Target, a cupin domain from an unclassified Chloroflexota bacterium: MSRPELEARLRSEGLDAGAWSNGPGDRYAAHLHGYDKVLVCTAGSIRFGLPEHGGSAVLAVGDRLDLPAGTTHDAVVGPAGVTCLEADLPAGRLAELCRRVAGEW
Starting design, a 72-residue minibinder: GDEALYARLARNARRQNERLSHPAIPVPNRVAQFGRFAADVRRRYEPRLSPRHRAGLRRLFGRYLRILEALA

Predicted structure:
């Protein structure tokens, strides 16, 4: 699925997303924030570590992560870098932490 | 049209700057990340903008880059 199609899918849910990208192997140390995020990978890959949930979520192209406010996460960017669309929402708009596979959302 | 596209791109650039400068997010390589963001926007959208809006967008990107460089 192309980036414009993924952008349109998010807009149809009322989500106004912007894109960001990181280079291969870039890392975000564990942190949290007070707003909800919806993340969609449009190129490359990224692994989000979720220490409070005992696991991780890998996003490949088209995969989505619903990340509620206050969820501790870290990240490691894949070997080809990553581009993601991110829409930020007020806390409480996402029901749960959820990874959604391309084609299933 | 041109006005609506520019408004969206300016909003997205502001959000990107806020994200890259957010005090609670340990952003790696924030200047390089903004550079990639700016290059992507120029490649995808600059040809669709009037000269006035191209100049405005470039000026805005320069301002945000300076903010991020000061944090690095």
């Amino acid at each position: 699925m192309s980036r414009p199609e993924l952008e349109a899918r998010l807009r149809s849910e009322g989500l106004d997303a912007g894109a960001w990208s990181n280079g291969p192997g870039d890392r975000y140390a564990a942190h949290l924030h007070g707003y909800d995020k919806v993340l969609v990978c449009t190129a490359g890959s990224i692994r989000f570590g979720l220490p409070e949930h005992g696991g991780s979520a890998v996003l490949a192209v088209g995969d989505r992560l619903d990340l509620p406010a206050g969820t501790t996460h870290d990240a490691v960017v894949g070997p080809a870098g990553v581009t993601c669309l991110e829409a930020d929402l007020p806390a409480g708009r996402l029901a749960e932490l959820c990874r959604r596979v391309a084609g299933e959302w | 049209g041109d006005e609506a596209l520019y408004a969206r791109l300016a909003r997205n650039a502001r959000r990107q700057n806020e994200r890259l400068s957010h005090p609670a997010i340990p952003v790696p390589n924030r200047v390089a990340q903004f550079g990639r963001f700016a290059a992507d926007v120029r490649r995808r959208y600059e040809p669709r903008l009037s000269p006035r809006h191209r100049a405005g967008l470039r000026r805005l990107f320069g301002r945000y880059l300076r903010i991020l460089e000061a944090l690095a």

The site on the target runs from an N-terminal helix (Arg3, Glu7, Arg11) through a loop at Asp16 and Ala17 to a strand spanning Gly18 to Asn22. Beyond the turn at Gly23 lie Asp26, Arg27 and Tyr28, with His31 in a nearby loop and Glu86 and Asp88 on another strand. It is a largely polar surface with several acidic residues, broken by the aromatic rings of Trp20 and Tyr28.

The binder meets it with its first helix, the loop that follows (roughly residues 22 to 29) and its second helix. In the starting design, binder Arg11 and Arg15 pair with target Asp16, binder Asn29 and Arg36 reach target Asp26, and binder Ile25 to Pro28 cover target Tyr28 and its neighbors. Every structure and binding effect described here is a computed estimate that only experiments could confirm.

The starting design is the first running best. Each trial makes its replacements on the running best of that moment.

Trial 1: R15M/A24D/R36K

Binder Arg15, on the first helix, forms a salt bridge with target Asp16 and a hydrogen bond to its backbone. Ala24, in the loop, only grazes target His31 and Leu32. Arg36, on the second helix, packs against target Asn22 and forms a salt bridge with target Asp26.

Predicted binding is greatly reduced, and the running best stays as it was. The model settles on no reliable pose, so no new contacts can be read. One likely factor is that Met15 is uncharged and cannot pair with target Asp16, though the three replacements were not separated.

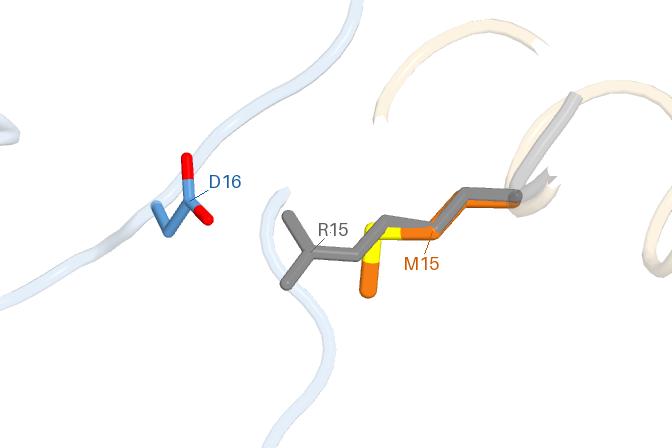
R15M modelled onto the earlier design's pose, with the old side chain in gray, the new one in orange and target Asp16 in blue. In every panel, a dashed line is a polar contact in that particular model; only those that persist from model to model count as bonds in the text.

Trial 2: R15E/P26A/N29H

Arg15 is replaced again, this time by an acid. Binder Pro26, in the loop, packs on target Ala29 and His31, and binder Asn29, at the loop's end, hydrogen-bonds to target Asp26.

The combination is predicted to impair binding by a wide margin, so it is not carried forward. Again the predicted pose is too uncertain to interpret. Glu15 would bring a negative charge toward target Asp16, which probably repels it; what the other two replacements contribute is unknown.

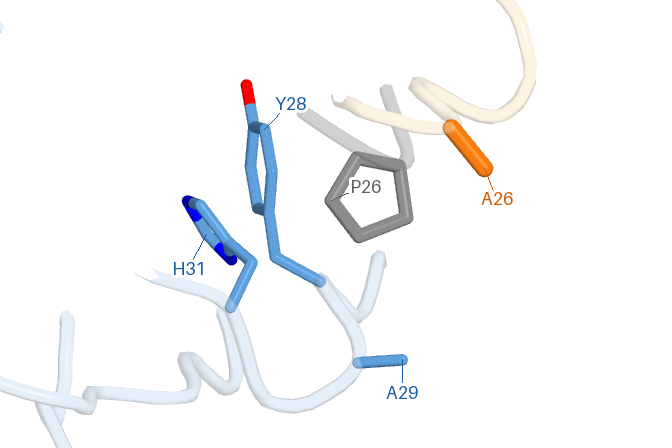
P26A modelled onto the earlier design's pose, with target Tyr28, Ala29 and His31.

Trial 3: R11D/H22D/P28E

Binder Arg11, one helical turn before Arg15, forms a salt bridge with target Asp16. His22, where the loop begins, makes only slight contact with target Tyr35. Pro28 packs on target Arg27 and Tyr28.

This trial is predicted to weaken binding greatly, and the starting design remains the running best. No dependable pose emerges. Asp11 swaps an attraction to target Asp16 for a likely repulsion, which may be part of the cause.

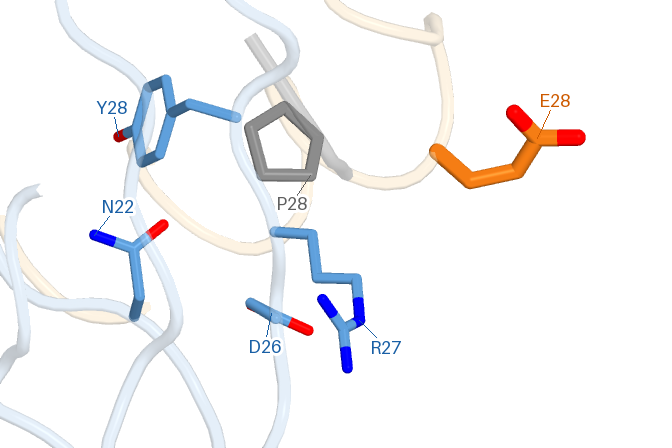
P28E modelled onto the earlier design's pose, with target Asn22, Asp26, Arg27 and Tyr28.

Trial 4: N12H/Q33N/R43A

Binder Asn12, on the first helix, lies near target Asp16 and Ala17 without firm contact. Gln33, on the second helix, packs on target Asn22 and hydrogen-bonds to target Tyr28. Arg43, farther along that helix, has no steady contact with the target.

Predicted binding is improved by a large margin, and all three replacements enter the running best. His12 now hydrogen-bonds to target Asp16 and packs on Gly18. Asn33 keeps its packing on target Asn22 and gains hydrogen bonds to Asp26 and to the backbone of Gly23. Ala43 still touches nothing, and binder Pro26 loses its packing on target Ala29 and His31. The new polar contacts plausibly outweigh that loss, but the trial does not show which replacement matters most.

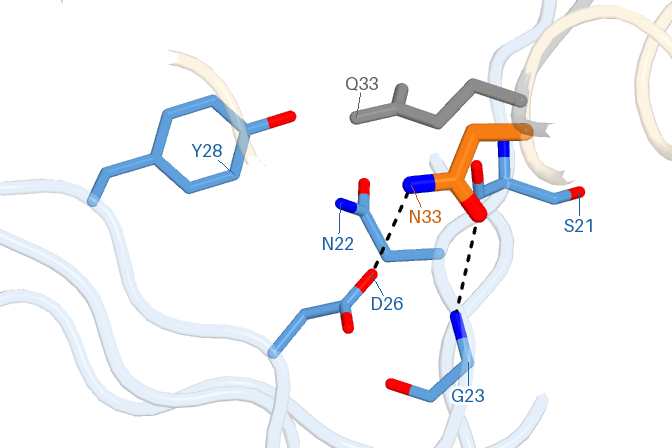
Q33N on the second helix, with target Ser21, Asn22, Gly23, Asp26 and Tyr28.

Trial 5: P28R/N29Y/Y45K

In the running best, binder Pro28 packs on target Asp26, Arg27 and Tyr28, while Asn29 hydrogen-bonds to target Asp26. Tyr45, far along the second helix, hydrogen-bonds to target Glu7.

The trio is predicted to weaken binding severely, and none of it is kept. There is no pose firm enough to show new contacts. Arg28 replaces a compact, nonpolar side chain with a long, charged one, which may suit the surface around target Tyr28 poorly.

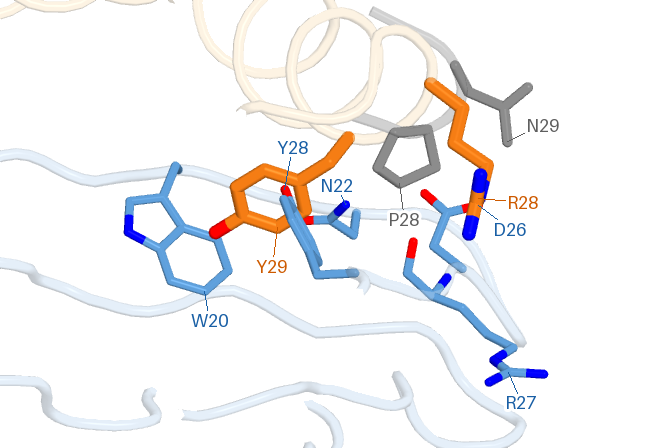
P28R and N29Y modelled onto the earlier design's pose, with target Trp20, Asn22, Asp26, Arg27 and Tyr28.

Trial 6: Q16N/R44Q

Binder Gln16, on the first helix, comes only loosely near target Trp20. Arg44, on the second helix, packs on target Arg3 even though both carry positive charge.

Together these replacements are predicted to impair binding strongly, so the running best is unchanged. The model offers no trustworthy pose. Asn16 is still polar, and Gln44 removes a like charge, so simple chemistry does not explain the result.

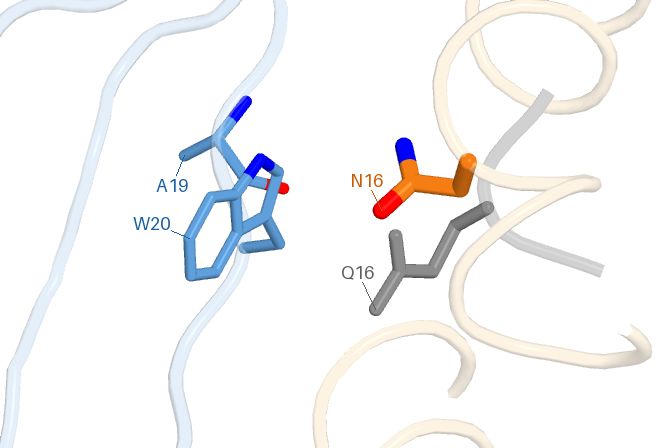
Q16N on the first helix, with target Ala19 and Trp20.

Trial 7: I25N/N29K

Binder Ile25, in the loop, packs on target His31. Asn29 provides the hydrogen bond to target Asp26.

Predicted binding is much reduced, and the running best stands. This time the contacts can be read. Asn25 packs on target Tyr28 instead of His31, and Lys29 forms a salt bridge with target Asp26. Meanwhile binder Arg19, on the first helix, loses its packing on target Glu86 and its salt bridge with Asp88. The gain at Asp26 apparently does not repay the loss of those contacts and of the nonpolar Ile25.

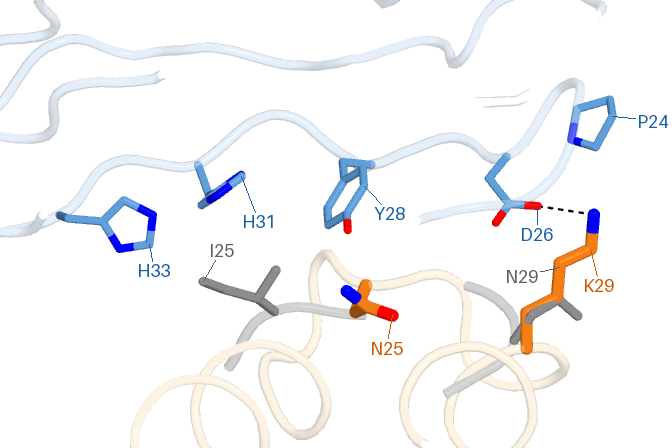
I25N and N29K in the loop, with target Pro24, Asp26, Tyr28, His31 and His33.

Trial 8: R44Q/G56R

Arg44 still sits against target Arg3, like charge to like. Gly56, on the third helix, has no steady contact with the target.

The pair is predicted to improve binding plainly, and both replacements are adopted. Gln44 continues to pack on target Arg3, now without the matching charge. Arg56 touches nothing. Nearby, binder Tyr45 gains a hydrogen bond to target Arg3 and packs on Glu7, and binder Arg36 packs on target Gly23. Relief of repulsion at Arg3 is a reasonable explanation, but R44Q also appeared in the failed pair of trial 6, so its effect seems to depend on its partner.

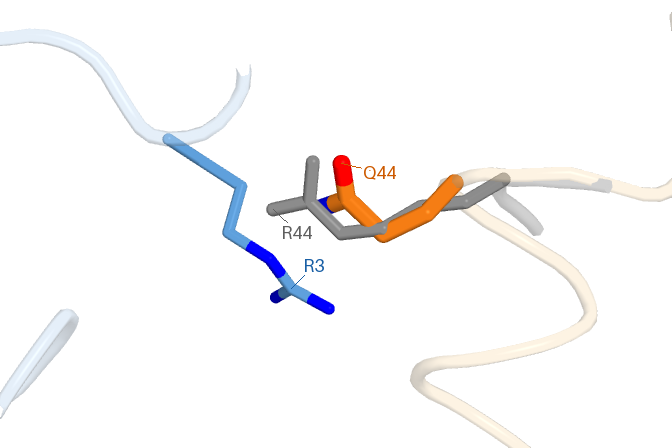
R44Q on the second helix, with target Arg3.

Trial 9: Q16S/P28E

Binder Gln16 now packs on target Trp20. Pro28 covers target Asp26, Arg27 and Tyr28.

Predicted binding is reduced by a large margin, and neither replacement is kept. Ser16 and Glu28 both end without steady contact, and binder Ile25 shifts from target His31 to Tyr28. Ser16 is probably too short to cover Trp20, while Glu28 brings negative charge close to target Asp26.

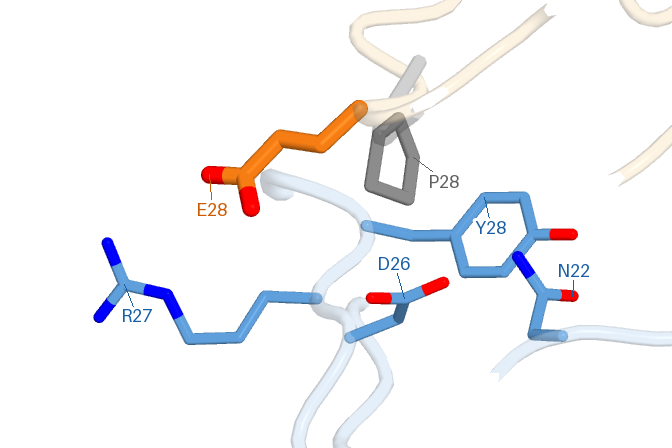
P28E in the loop, with target Asn22, Asp26, Arg27 and Tyr28.

Trial 10: R15H/Q16R

In this running best, binder Arg15 has no steady contact with the target, and Gln16 packs on target Trp20.

The pair is predicted to weaken binding, though less drastically than in most of the failed trials so far, and the running best is retained. His15 hydrogen-bonds to target Asp88, and Arg16 still packs on Trp20. Binder Arg19 gains contacts with target Tyr35, and binder Pro26 packs on target Ala29. Against this, binder Ile25 leaves target His31, and binder Asn33 loses its packing on target Asn22 and its hydrogen bond to the Gly23 backbone. Those indirect losses may outweigh the gains.

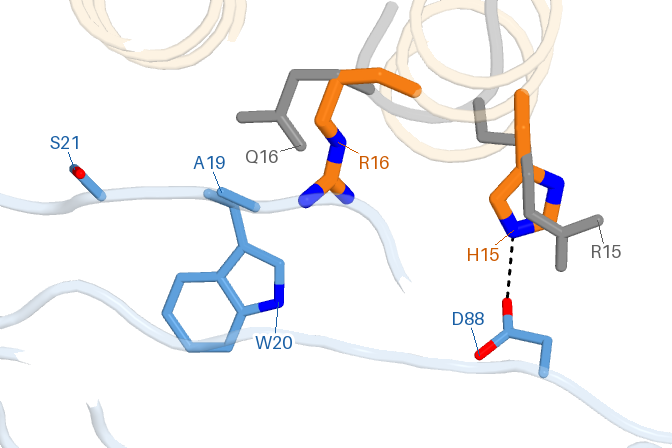
R15H and Q16R on the first helix, with target Ala19, Trp20, Ser21 and Asp88.

Trial 11: R11Q/R36N

Binder Arg11 holds its salt bridge with target Asp16. Arg36 packs along target Ser21, Asn22 and Gly23.

This pair is predicted to impair binding greatly, so both arginines stay. The predicted pose is not reliable enough to describe. Gln11 is polar but uncharged, so it cannot restore the salt bridge, and the shorter Asn36 offers less surface for packing.

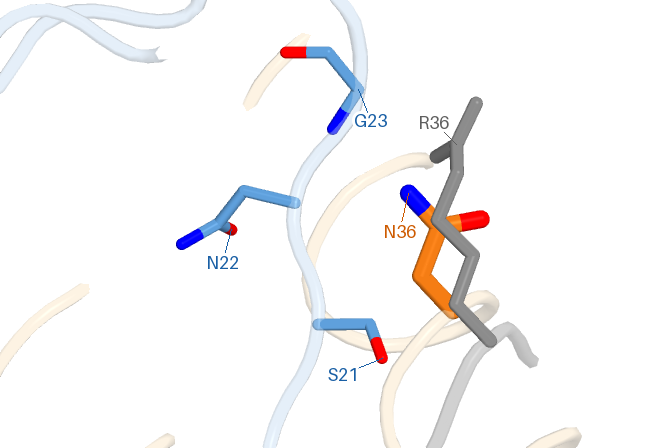
R36N on the second helix, with target Ser21, Asn22 and Gly23.

Trial 12: P28Y/R36A

Both positions return with new side chains. Binder Pro28 packs on target Asp26, Arg27 and Tyr28, and binder Arg36 on target Ser21, Asn22 and Gly23.

Predicted binding is much reduced, and the running best does not change. The binder's new Tyr28 merely brushes target Arg27, and Ala36 packs only on target Ser21. Binder Asn33 also loses its contacts with target Asn22, Gly23 and Asp26. A larger ring at 28 and a smaller side chain at 36 both appear to fit worse than what they replace.

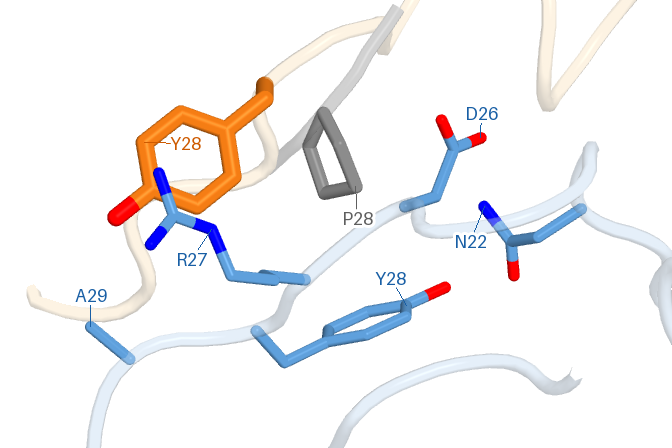
P28Y in the loop, with target Asn22, Asp26, Arg27, Tyr28 and Ala29.

Trial 13: A7R/H12A/P28E

Binder Ala7, early in the first helix, has no steady contact with the target. His12 hydrogen-bonds to target Asp16 and packs on Ala17 and Gly18. Pro28 keeps its place over target Asp26, Arg27 and Tyr28.

The three together are predicted to weaken binding strongly, and none is carried forward. Arg7, Ala12 and Glu28 all lack steady contact. Binder Ile25 moves from target His31 to Tyr28, binder Val27 loses Tyr28, and binder Arg36 loses Ser21, while binder Asn29 packs on target Asp26. Ala12 has no polar side-chain group to hydrogen-bond with target Asp16, a likely part of the loss.

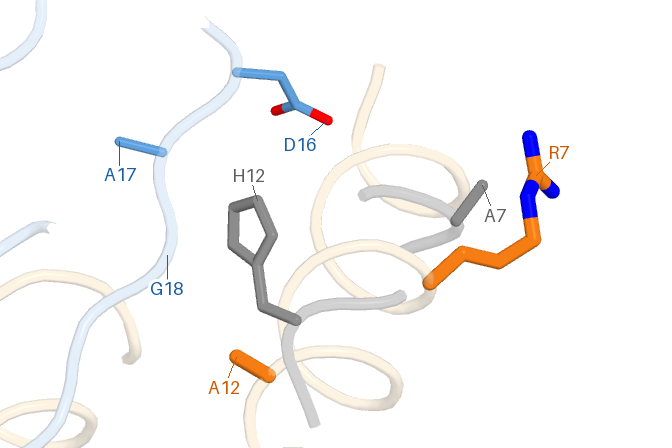
A7R and H12A on the first helix, with target Asp16, Ala17 and Gly18.

Trial 14: Q16N/A38V

Binder Gln16 packs on target Trp20. Ala38, on the second helix, has no steady contact with the target.

Predicted binding is plainly improved, and both replacements join the running best. Asn16 gives up the packing on Trp20 but hydrogen-bonds to the backbone of target Ala19. Val38 still makes no steady contact. The new hydrogen bond may explain the gain, though Val38 could contribute within the binder, and Q16N fared badly in the different combination of trial 6.

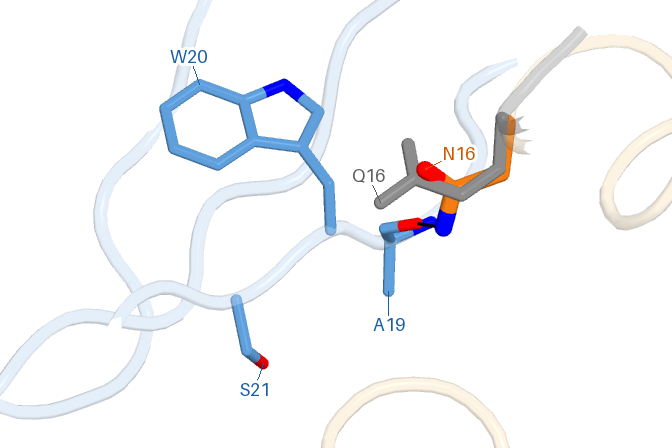
Q16N on the first helix, with target Ala19, Trp20 and Ser21.

Trial 15: R11D/N33E

Binder Arg11 pairs with target Asp16. Asn33 packs on target Ser21 and Asn22 and hydrogen-bonds to Asp26 and to the Gly23 backbone.

The pair is predicted to impair binding by a wide margin, and it is dropped. Asp11 now lies near target Asp16 with the same charge. Glu33 hydrogen-bonds to target Asn22 and Tyr28 but loses Gly23 and Asp26. Binder Pro26 regains target Ala29 and His31, yet binder Asn29 loses Asp26 and binder Phe37 loses Ala19. Adding acids beside an already acidic surface is the probable fault.

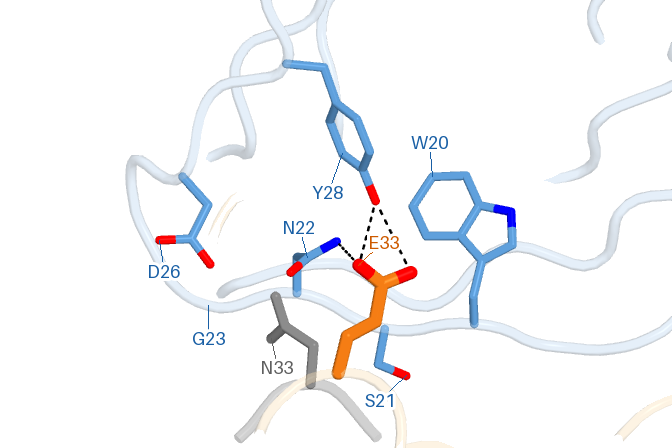
N33E on the second helix, with target Trp20, Ser21, Asn22, Gly23, Asp26 and Tyr28.

Trial 16: N33H/Y45N

Asn33 has the same contacts as before. Binder Tyr45 hydrogen-bonds to target Arg3 and Glu7 and packs on Glu7.

Predicted binding is greatly reduced, leaving the running best in place. His33 packs on target Trp20 and hydrogen-bonds to Tyr28, but no longer reaches Asp26. Asn45 makes no steady contact. Binder Arg19 gains a salt bridge with target Asp88 but loses Trp20, binder Pro26 regains Ala29 and His31, and the hydrogen bonds from binder Asn16 and Asn29 disappear. Asn45 is probably too small to replace Tyr45 at Arg3 and Glu7.

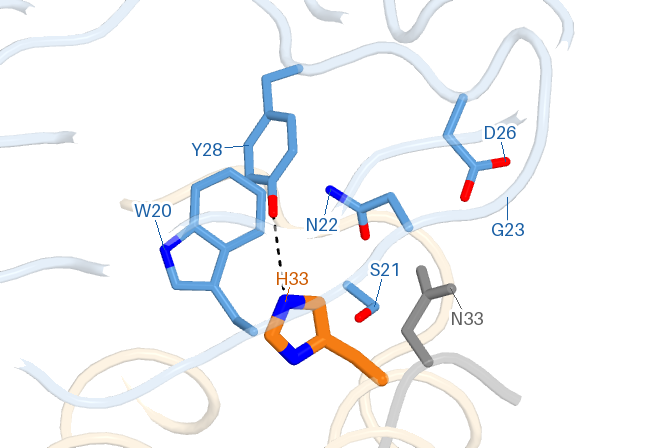
N33H on the second helix, with target Trp20, Ser21, Asn22, Gly23, Asp26 and Tyr28.

Trial 17: R8K/V27I

Binder Arg8, on the first helix, lies close to target Arg11, another positive charge. Binder Val27, in the loop, packs on target Tyr28.

The two are predicted to weaken binding, by a plain rather than a large margin, and are not adopted. Lys8 only skims target Asp16, and Ile27 still packs on Tyr28. Elsewhere, binder Asn16 loses its hydrogen bond to the Ala19 backbone and binder Pro28 loses Tyr28. These losses fit the outcome, but the contacts do not show why such conservative replacements cause them.

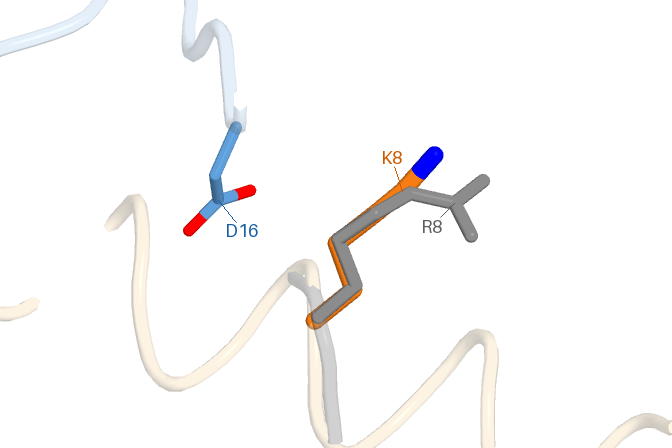
R8K on the first helix, with target Asp16.

The overall best is the design adopted in trial 14. Relative to the start it carries N12H/Q16N/Q33N/A38V/R43A/R44Q/G56R, and it is predicted to bind far more strongly.

Final design: GDEALYARLARHARRNNERLSHPAIPVPNRVANFGRFVADVRAQYEPRLSPRHRARLRRLFGRYLRILEALA

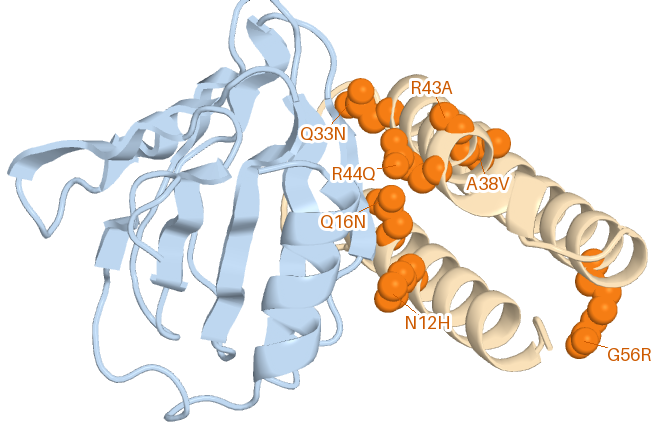
The whole final complex, with the target in pale blue, the binder in pale orange and the side chains that differ from the start as orange spheres.

What this target wants from a binder

The predictions favor positive charge on the first helix facing target Asp16. Every trial that replaced binder Arg11 or Arg15 lost, and acids there look especially unsuitable. His12 adds a hydrogen bond to Asp16, and Asn16 can reach the Ala19 backbone, although Asn16 succeeded in only one of its two combinations.

In the loop, the predictions favor compact, nonpolar side chains around target Tyr28 and His31: Ile25, Pro26, Val27 and Pro28. Glu, Arg and Tyr at position 28 all appeared in losing trials. Next to them, Asn29 suits target Asp26; His, Tyr and Lys there did not help, even though Lys29 formed a salt bridge.

On the second helix, Asn33 is favored for reaching both target Asp26 and the Gly23 backbone, where Glu and His fell short. Arg36 is best kept for its long side chain along target Ser21 to Gly23, since Lys, Asn and Ala all came with losses. Near target Arg3 and Glu7, a polar aromatic Tyr45 and an uncharged Gln44 look preferable to another positive charge.

The things to avoid are acids near target Asp16 and Asp26, bulky or charged side chains at position 28, and trimming side chains that already hold contacts. Because the replacements were always tested in groups, these are leanings for each position rather than isolated effects. The gains that came with R43A, A38V and G56R, which have no steady target contact, cannot be assigned to them or ruled out.